Residue replacements at the interface between an antibody Fv and the quinol monooxygenase YgiN

The target was the quinol monooxygenase YgiN from Variovorax, and the binder was an antibody Fv. The site poses a problem of mixed charge. Basic and acidic side chains lie close together on the target, separated by small greasy patches, so a group that suits one target residue may repel its neighbor. The binder must place each charge precisely and still bury enough nonpolar surface. All structures and binding effects described here were computed, and experiments might show otherwise.

Target sequence: MKRMIRYRLKADCVAENERLAAAVYEELRRVRPAGLRYATFRLDDGVSFVHLVSYEENTATDTLTSLASFKAFTAGVRDRCEDPPVTTELKEIGSYGFFDR
Starting design: VH: EVQLQESGPSLVKPSQTLSLTCSVTGDSITTDYWSWIRKFPGNKLEYMGYISSSGRTAYHPSLKSRISITRDTSKNQYYLQLNSVTTEDTATYYCASLNTGVWGAGTTVTVSS VL: DIVLTQSPATLSVTPGDSVSLSCRASQSLDWDLHWYQQKSHESPRLLIKYIDQLESGIPSRFSGSGSGTDFTLSINSVETEDFGMYFCQQGLIQLPTFGGGTKLEIK

Folding the sequences together gives this model.
Amino acid sequence: MKRMIRYRLKADCVAENERLAAAVYEELRRVRPAGLRYATFRLDDGVSFVHLVSYEENTATDTLTSLASFKAFTAGVRDRCEDPPVTTELKEIGSYGFFDR
Amino acid sequence: EVQLQESGPSLVKPSQTLSLTCSVTGDSITTDYWSWIRKFPGNKLEYMGYISSSGRTAYHPSLKSRISITRDTSKNQYYLQLNSVTTEDTATYYCASLNTGVWGAGTTVTVSS
Amino acid sequence: DIVLTQSPATLSVTPGDSVSLSCRASQSLDWDLHWYQQKSHESPRLLIKYIDQLESGIPSRFSGSGSGTDFTLSINSVETEDFGMYFCQQGLIQLPTFGGGTKLEIK
């Protein structure tokens, strides 16, 4: 399963969003969960963000969502947004260097 | 405290355009994203679309050929237009902020000859 | 679209009973699952956001839990004011979708 999440922040919320996201990546590097791929990008406008998430077969989504840092990130994410988070289901057409199996 | 109130006709004939207004009080419509949602007879809810704080819109794919959501920031109002209605568009229409969880009271629209 | 299946469709209880309402998603959800109450002749009211976060002003007898495809709204010791419809709503996977609802009614 592969998903893209896109949102646009209120300008004064960018630093907080990045601080909360950094905590998620610190926990992920410590826990090292199997079957999860996750990446976060800030777009050129400086306020829009894209997250890519991939779960291998038989990997539960709570592999990411149960992390304390992830719950801290999501608790205020909509309040930080000017344009709300939208999740889009992705159908993989191809991959090079990302979703190798 | 944010409050939303729908207004518009209760009866629309088939093939006409349904036009509804949502009046927002207690906050500026530029601070949130604002939704239209409808409830069909039988209690089925359908998300129709939103207009964001920046004025961008997103619509349900089944409606995108017929729907328009616009706003007037000077009146603190946003609007629904649904073209070419049929009896299947008979529903209670709500304006809402899903971010805050606040909904209007709803307005029932019947599409009938 | 993500289909949310709520069960039971109707739940008849006596005030003071504790109950659980089920919401099952057709696909695994991440974090964006919410619960609403709608009483007769009223607008929907947000109870629980993000699976388990109680909205401000909602009584502590309400709680949410779950992960993956299975989610639960629990009401500890139902009060007469709790009768009405309960909906789950998944957030923004493509666009929001709603469950068919559970009617909580007096026995």

Residues labeled heavy or light belong to the binder, and all others to the target; numbering is sequential along each chain. In the starting design, heavy Y33 and heavy Y50 packed against P84, while heavy S52 and heavy R56 engaged D83. On the light chain, D30 and D32 formed salt bridges with R3 and R78, W31 covered F70, T74 and V77, and L92 and I93 lay along the strand containing T87. Each mutant below was compared with the working design of that moment.

1. The first mutant was heavy S53Y + light H34Y. Heavy S53, in CDR-H2, had used its side chain to hydrogen-bond the backbone of E82; light H34, in CDR-L1, had made only slight contact with R78. The mutant was disfavored by the calculation, and the working design stayed unchanged. Neither tyrosine was placed reliably, so the contacts cannot explain the result. Tyrosine is much bulkier than serine, and crowding at heavy 53 is one possible cause.

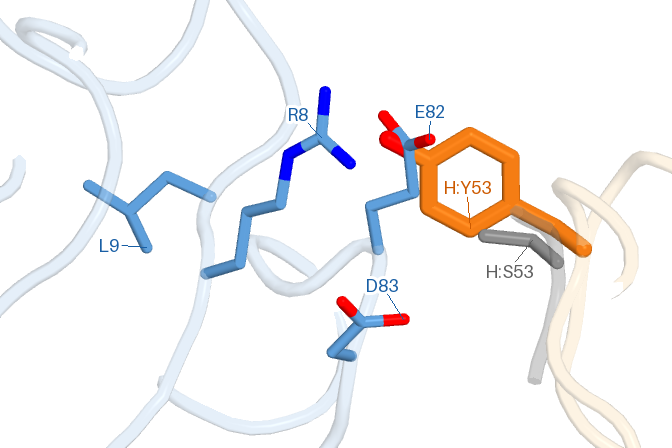
Close-up of heavy S53Y laid onto the earlier design's pose, with the old side chain gray, the new one orange and target residues R8, L9, E82 and D83 blue. Dashes in these pictures mark polar contacts in a single prediction; a bond that most other predictions lack is treated as absent in the text.

2. Heavy S53W + light Q94S again replaced the serine that bonded the backbone of E82. Light Q94, in CDR-L3, had only grazed V86 and T87. By the model, this mutant was less likely to bind, and it was not carried forward. The positions of both new side chains were uncertain. Tryptophan is large and mostly nonpolar, perhaps a poor match for the charged surroundings of heavy 53, but the two replacements were not separated.

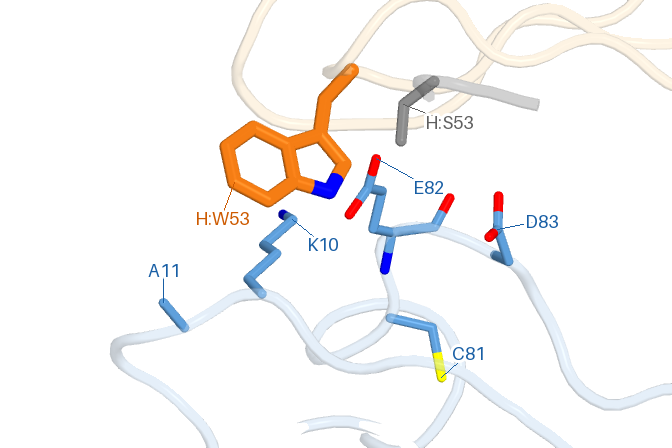
Close-up of heavy S53W with target residues K10, A11, C81, E82 and D83.

3. The next mutant combined heavy Y33H + light G91S + light I93V. Heavy Y33, in CDR-H1, had packed on P84; light G91 had lightly touched R78; light I93 had packed on T87 and E89. The calculation found essentially no change, and the working design was kept. Heavy H33 hydrogen-bonded the backbone of R78 and C81 and packed on E82, D83 and P84, and the backbone of light S91 bonded R78. Light V93, however, kept only T87, light Y50 lost its packing on R78, and light L92 lost its backbone pairing with T87. Gains and losses may have offset one another.

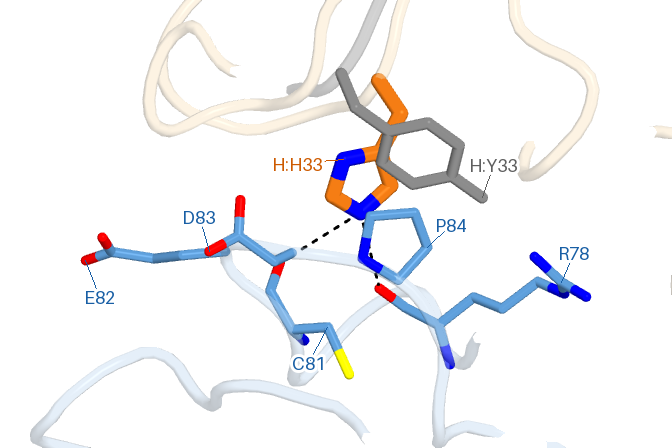
Close-up of heavy Y33H with target residues R78, C81, E82, D83 and P84.

4. Heavy S53R + light W31N changed the serine that bonded the backbone of E82 and the tryptophan that packed on F70, T74 and V77. This mutant was predicted to bind more tightly and became the working design. The side chain of heavy R53 hydrogen-bonded the backbone of R78 and C81 and packed on K10 and E82, despite the like charge of K10; its own backbone paired with that of E82. Light N31 packed on T65, F70 and T74 and hydrogen-bonded T74. A long, polar, positive side chain plausibly suited the acidic and backbone groups here, but the pair was tested only together.

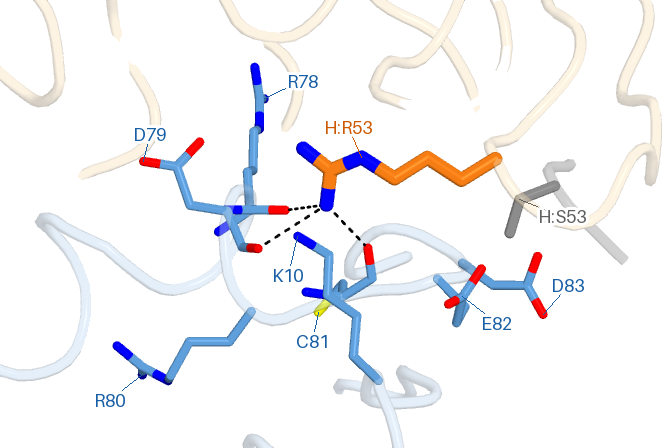
Close-up of heavy S53R with target residues K10, R78, D79, R80, C81, E82 and D83.

5. Heavy R53W + light N31H altered both of those positions again, putting at risk the arginine's bonds to the backbone of R78 and C81 and the asparagine's bond to T74. The mutant was strongly disfavored by the calculation and was dropped. Neither new side chain had a dependable position, so no replacement contacts can be described. Loss of the arginine's charge and hydrogen bonds is a reasonable suspicion, though light N31H may have contributed.

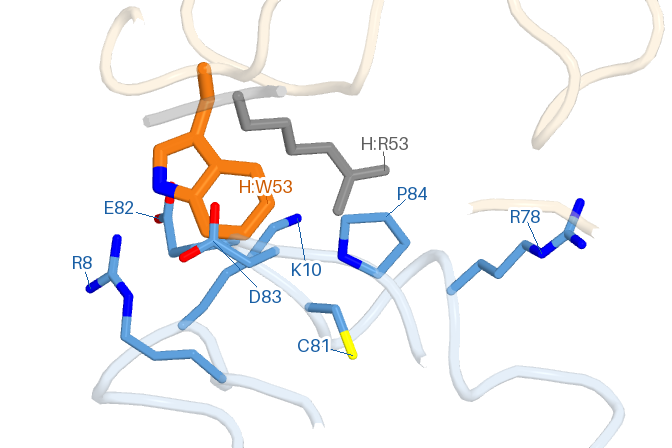
Close-up of heavy R53W laid onto the earlier design's pose, with target residues R8, K10, R78, C81, E82, D83 and P84.

6. Light D30E was a single replacement in CDR-L1, where D30 had formed a salt bridge with R3. It was favored by the calculation and joined the working design. Light E30 kept the salt bridge and also hydrogen-bonded and packed on Y55. Nearby, light S67 exchanged its hydrogen bond to D62 for one to T61, and light L29 lost a backbone bond to T61. The likely benefit was reach: glutamate carries the same charge as aspartate on a longer side chain.

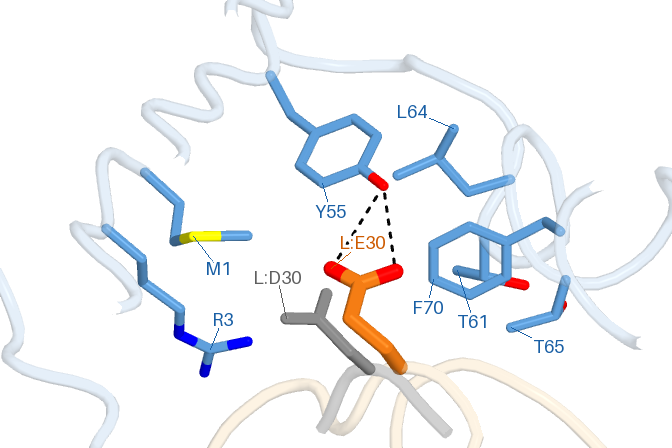
Close-up of light D30E with target residues M1, R3, Y55, T61, L64, T65 and F70.

7. Heavy S54I + light L92I followed. Heavy S54, in CDR-H2, had hydrogen-bonded D83, while light L92, in CDR-L3, had packed on R78 and P85 and made backbone bonds to T87. The mutant was predicted to bind more weakly, so the working design was retained. Heavy I54 packed on E82 without bonding D83, light I92 only brushed R78, and heavy R53 lost its packing and backbone pairing with E82. Isoleucine cannot offer a side-chain hydrogen bond to an acid, which may explain part of the loss.

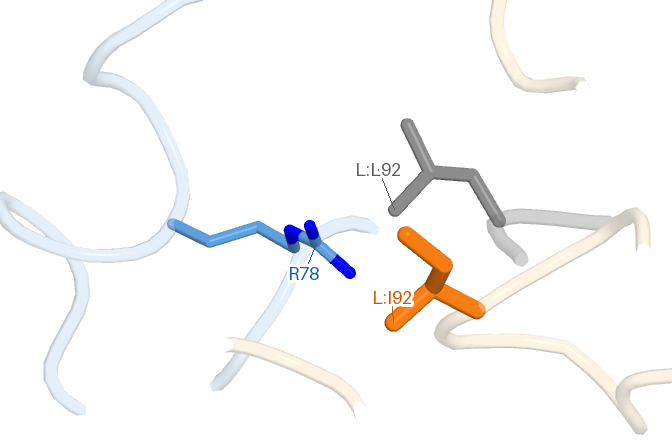
Close-up of light L92I, with the old binder laid onto the new pose and target residue R78 drawn.

8. Heavy Y50H tested one CDR-H2 position alone; its tyrosine had packed on P84. By the model, the mutant was less likely to bind, and the replacement was not kept. Heavy H50 made no steady contact with the target. Heavy S52 lost its hydrogen bond to D83 and heavy R53 its contacts with E82, while light I93 and light Q94 gained packing on P84 and V86. Histidine's smaller, more polar ring was probably a weaker partner for proline.

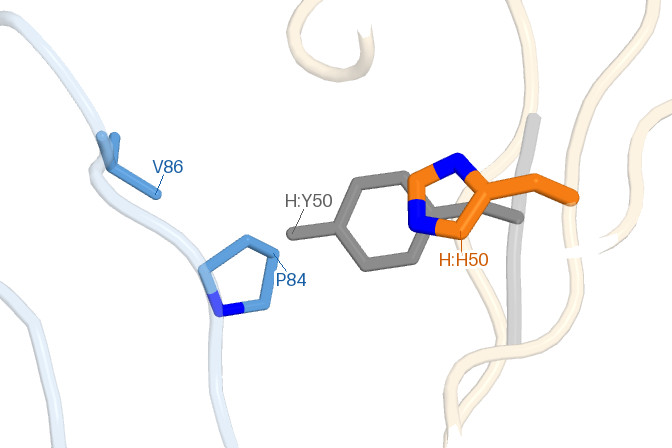
Close-up of heavy Y50H with target residues P84 and V86.

9. In heavy Y33F + light Q94D, the heavy tyrosine had hydrogen-bonded the backbone of R78 and packed on R78 and P84, and light Q94 had paired backbone to backbone with T87. The mutant was favored by the calculation and became the working design. Heavy F33 gave up the hydrogen bond but packed on R78, C81 and P84. Light D94 scarcely met T87, light L92 lost its backbone pairing there, and light Y50 gained a hydrogen bond to R78. The ring's packing seemed to matter more than its hydroxyl, but the contacts do not show which replacement helped.

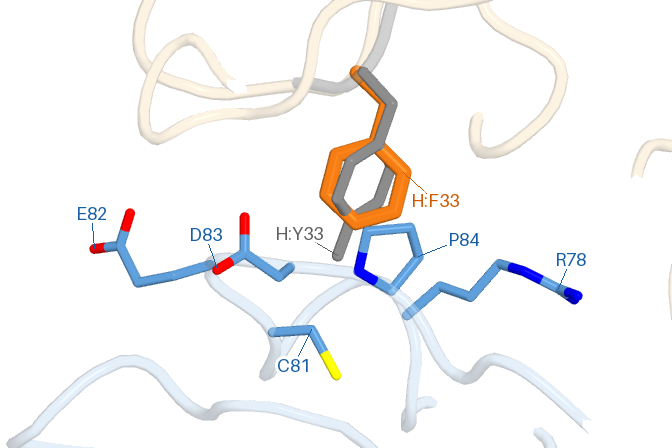
Close-up of heavy Y33F with target residues R78, C81, E82, D83 and P84.

10. Light L92I + light I93T changed neighbors in CDR-L3. Light L92 had bonded T87 through its backbone and packed on it; light I93 had also packed on T87. This mutant was predicted to bind more weakly and was set aside. Light I92 retained both contacts, but light T93 had no steady one. Three light-chain contacts with R78 also disappeared: the D32 salt bridge, the Y50 hydrogen bond and the G91 backbone bond. Threonine is more polar than isoleucine, which may have weakened the packing.

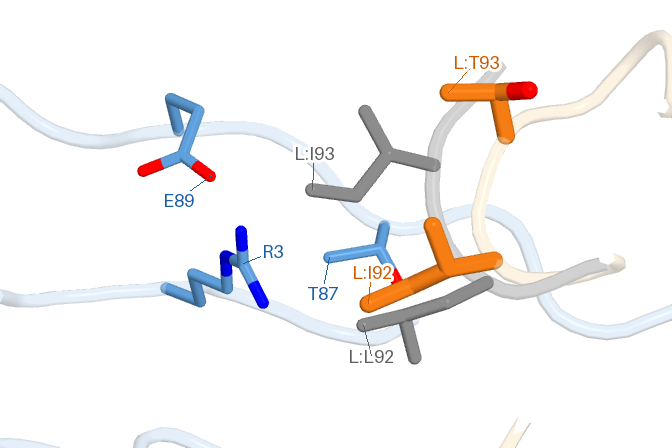
Close-up of light L92I + light I93T with target residues R3, T87 and E89.

11. Light D32E + light L92I paired a longer acid at the R78 salt bridge with the same change at light 92, where leucine had packed on T87 and bonded it through the backbone. The calculation disfavored the mutant, and nothing was carried forward. Yet light E32 kept the salt bridge and light I92 kept both contacts with T87. Only the light Y50 hydrogen bond to R78 was lost, so the contacts explain little of the result.

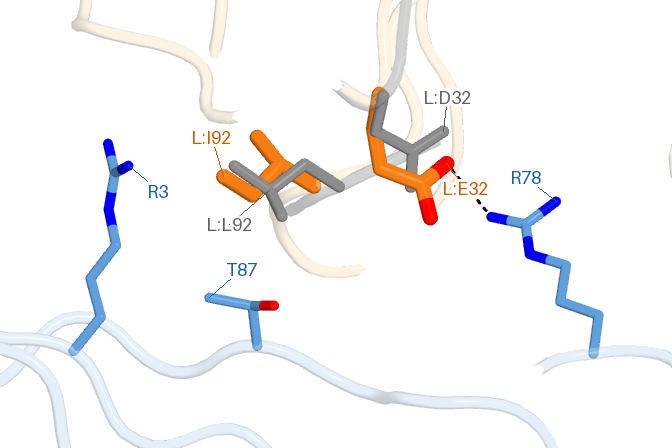
Close-up of light L92I + light D32E with target residues R3, R78 and T87.

12. Heavy I29V + light G91D + light L92I touched three positions. Heavy I29 had made no steady contact, light G91 had bonded R78 through its backbone, and light L92 had engaged T87 as before. The predicted binding was effectively level with that of the working design, which remained in place. Light D91 packed on R78 and formed a salt bridge with it, but the light D32 salt bridge and light Y50 hydrogen bond to R78 were lost. One acid may simply have taken over from another.

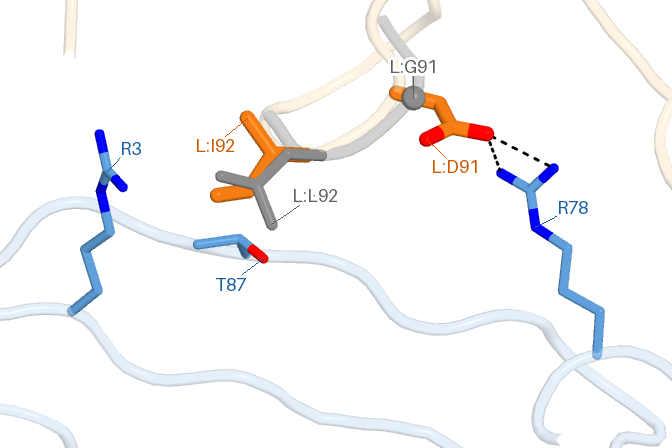
Close-up of light L92I + light G91D with target residues R3, R78 and T87.

13. Heavy S54R + light D32Q replaced a serine that hydrogen-bonded D83 and an aspartate that formed a salt bridge with R78. The mutant was predicted to bind far more weakly and was rejected. Heavy R54 packed on R8, bringing two positive charges together, and light Q32 had no steady contact. Both changes ran against the local charge, a likely reason for the loss, though their shares cannot be divided.

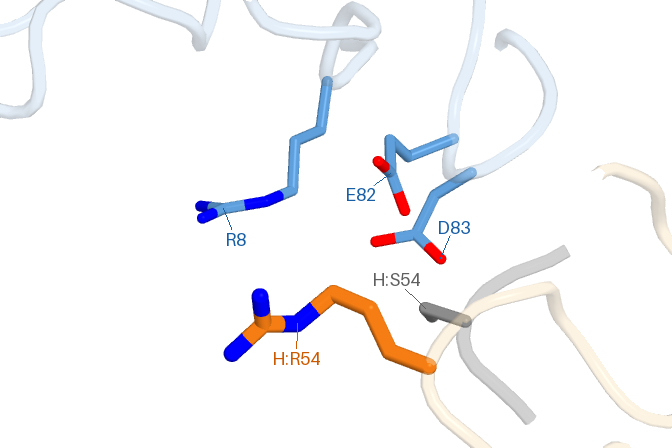
Close-up of heavy S54R with target residues R8, E82 and D83.

14. Light L92I was then tested alone, against a leucine that packed on T87 and bonded it through the backbone. It was less likely to bind, by the model, and leucine stayed in the working design. Light I92 kept the backbone bond but not the packing, and light Y50 lost its packing on A75 and its hydrogen bond to R78. Isoleucine is as greasy as leucine but differently shaped, so fit, not polarity, was the probable issue.

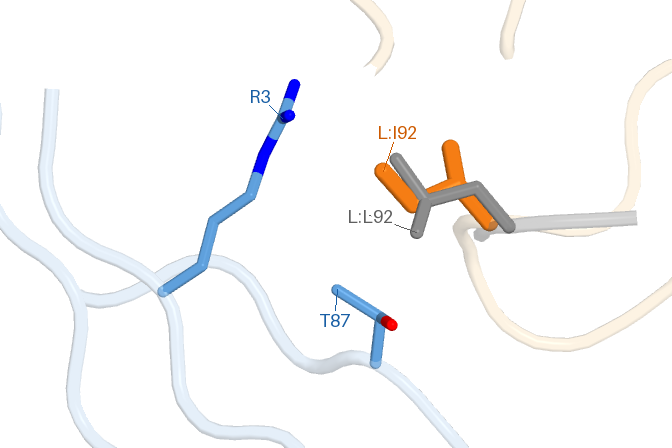
Close-up of light L92I with target residues R3 and T87.

15. Light S28T + light D32P altered two CDR-L1 positions: S28, whose backbone had bonded R3, and D32, which had held R78 in a salt bridge. The calculation disfavored this mutant by a wide margin, and it was discarded. Neither new residue was positioned with confidence. Proline carries no negative charge to pair with R78, which could account for some of the loss; the effect of threonine remains unknown.

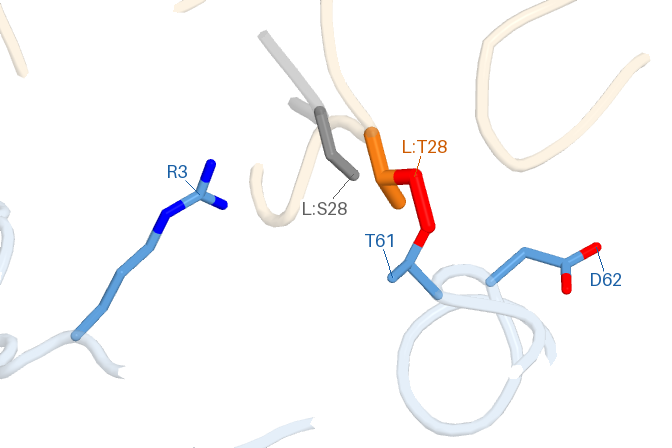
Close-up of light S28T with target residues R3, T61 and D62.

16. Light D32E + light G91D + light P96Y gathered three replacements around R78. Light D32 had formed a salt bridge with it, light G91 a backbone hydrogen bond, and light P96 no steady contact. The mutant was predicted to bind more tightly and replaced the working design. Light E32 and light D91 both formed salt bridges with R78, D91 kept the backbone bond, and light Y96 added a hydrogen bond. Light Y50 lost its bond to R78, while light I93 packed on R3. Two acids facing one arginine offer a plausible reason, but the three changes were not separated.

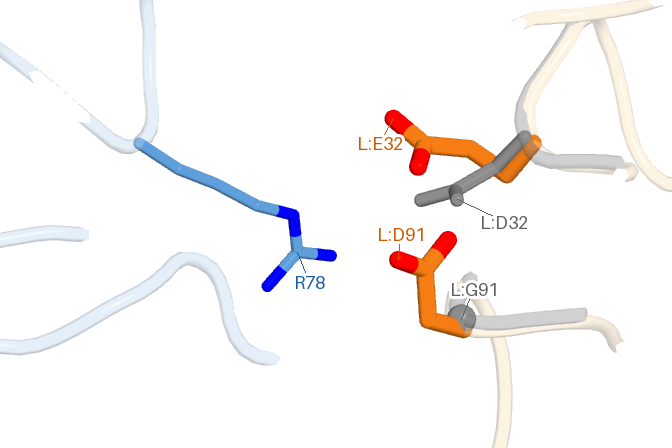
Close-up of light G91D + light D32E with target residue R78.

17. Heavy F33M + light S28D + light N31T replaced a phenylalanine packed on R78 and P84, a serine whose backbone bonded R3, and an asparagine that packed on T65, F70 and T74 and hydrogen-bonded T74. The mutant was predicted to bind much more weakly, and the working design stood. Light D28 gained contacts with M1 and T61, but heavy M33 kept only P84 and light T31 only T65. Heavy N99 lost its hydrogen bond to D79, and light E30 its contacts with Y55. The shorter threonine probably could not cover the asparagine's contacts.

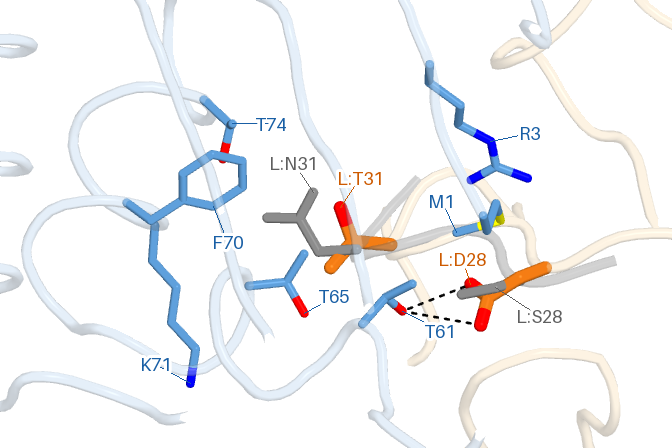
Close-up of light N31T + light S28D with target residues M1, R3, T61, T65, F70, K71 and T74.

The best design overall was therefore the mutant of paragraph 16. It carried heavy Y33F + S53R and light D30E + W31N + D32E + G91D + Q94D + P96Y, and was predicted to bind far more tightly than the starting design.

Final design: VH: EVQLQESGPSLVKPSQTLSLTCSVTGDSITTDFWSWIRKFPGNKLEYMGYISRSGRTAYHPSLKSRISITRDTSKNQYYLQLNSVTTEDTATYYCASLNTGVWGAGTTVTVSS VL: DIVLTQSPATLSVTPGDSVSLSCRASQSLENELHWYQQKSHESPRLLIKYIDQLESGIPSRFSGSGSGTDFTLSINSVETEDFGMYFCQQDLIDLYTFGGGTKLEIK

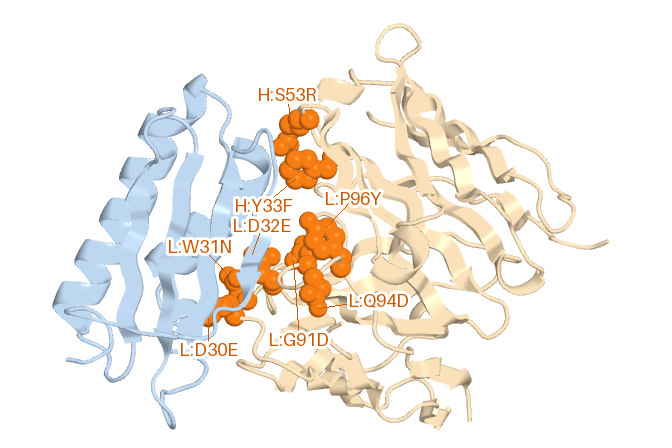
The whole final complex, with the target pale blue, the binder pale orange and the side chains that differ from the start shown as orange spheres.

What the predictions favored was a binder that matched charge locally and kept its greasy contacts compact. R78 was the central feature. It called for an acid at light 32, where aspartate and glutamate both formed the salt bridge and the mutants with glutamine or proline fared far worse. Aspartate at light 91 added a second acid, though its benefit appeared only alongside other changes. At light 30, glutamate was preferred to aspartate in a direct test, reaching both R3 and Y55.

On the heavy chain, position 53 favored arginine near E82 and the backbone of R78 and C81; mutants with tyrosine or tryptophan there did worse, always with a second change present. Position 54 appeared to need a small polar residue beside D83, since isoleucine and arginine occurred only in disfavored mutants. Near P84, tyrosine at heavy 50 was clearly preferred to histidine, and an aromatic ring at heavy 33 looked useful, with phenylalanine in the best design.

Light 92 favored leucine, as isoleucine was worse even alone. Asparagine suited light 31 in the best design, while the mutants with histidine or threonine there lost heavily. The evidence at light 94 and 96 is thinner, because those changes were never isolated. The predictions advise against positive charge beside R8, loss of the acid facing R78, and bulky, uncharged side chains at heavy 53.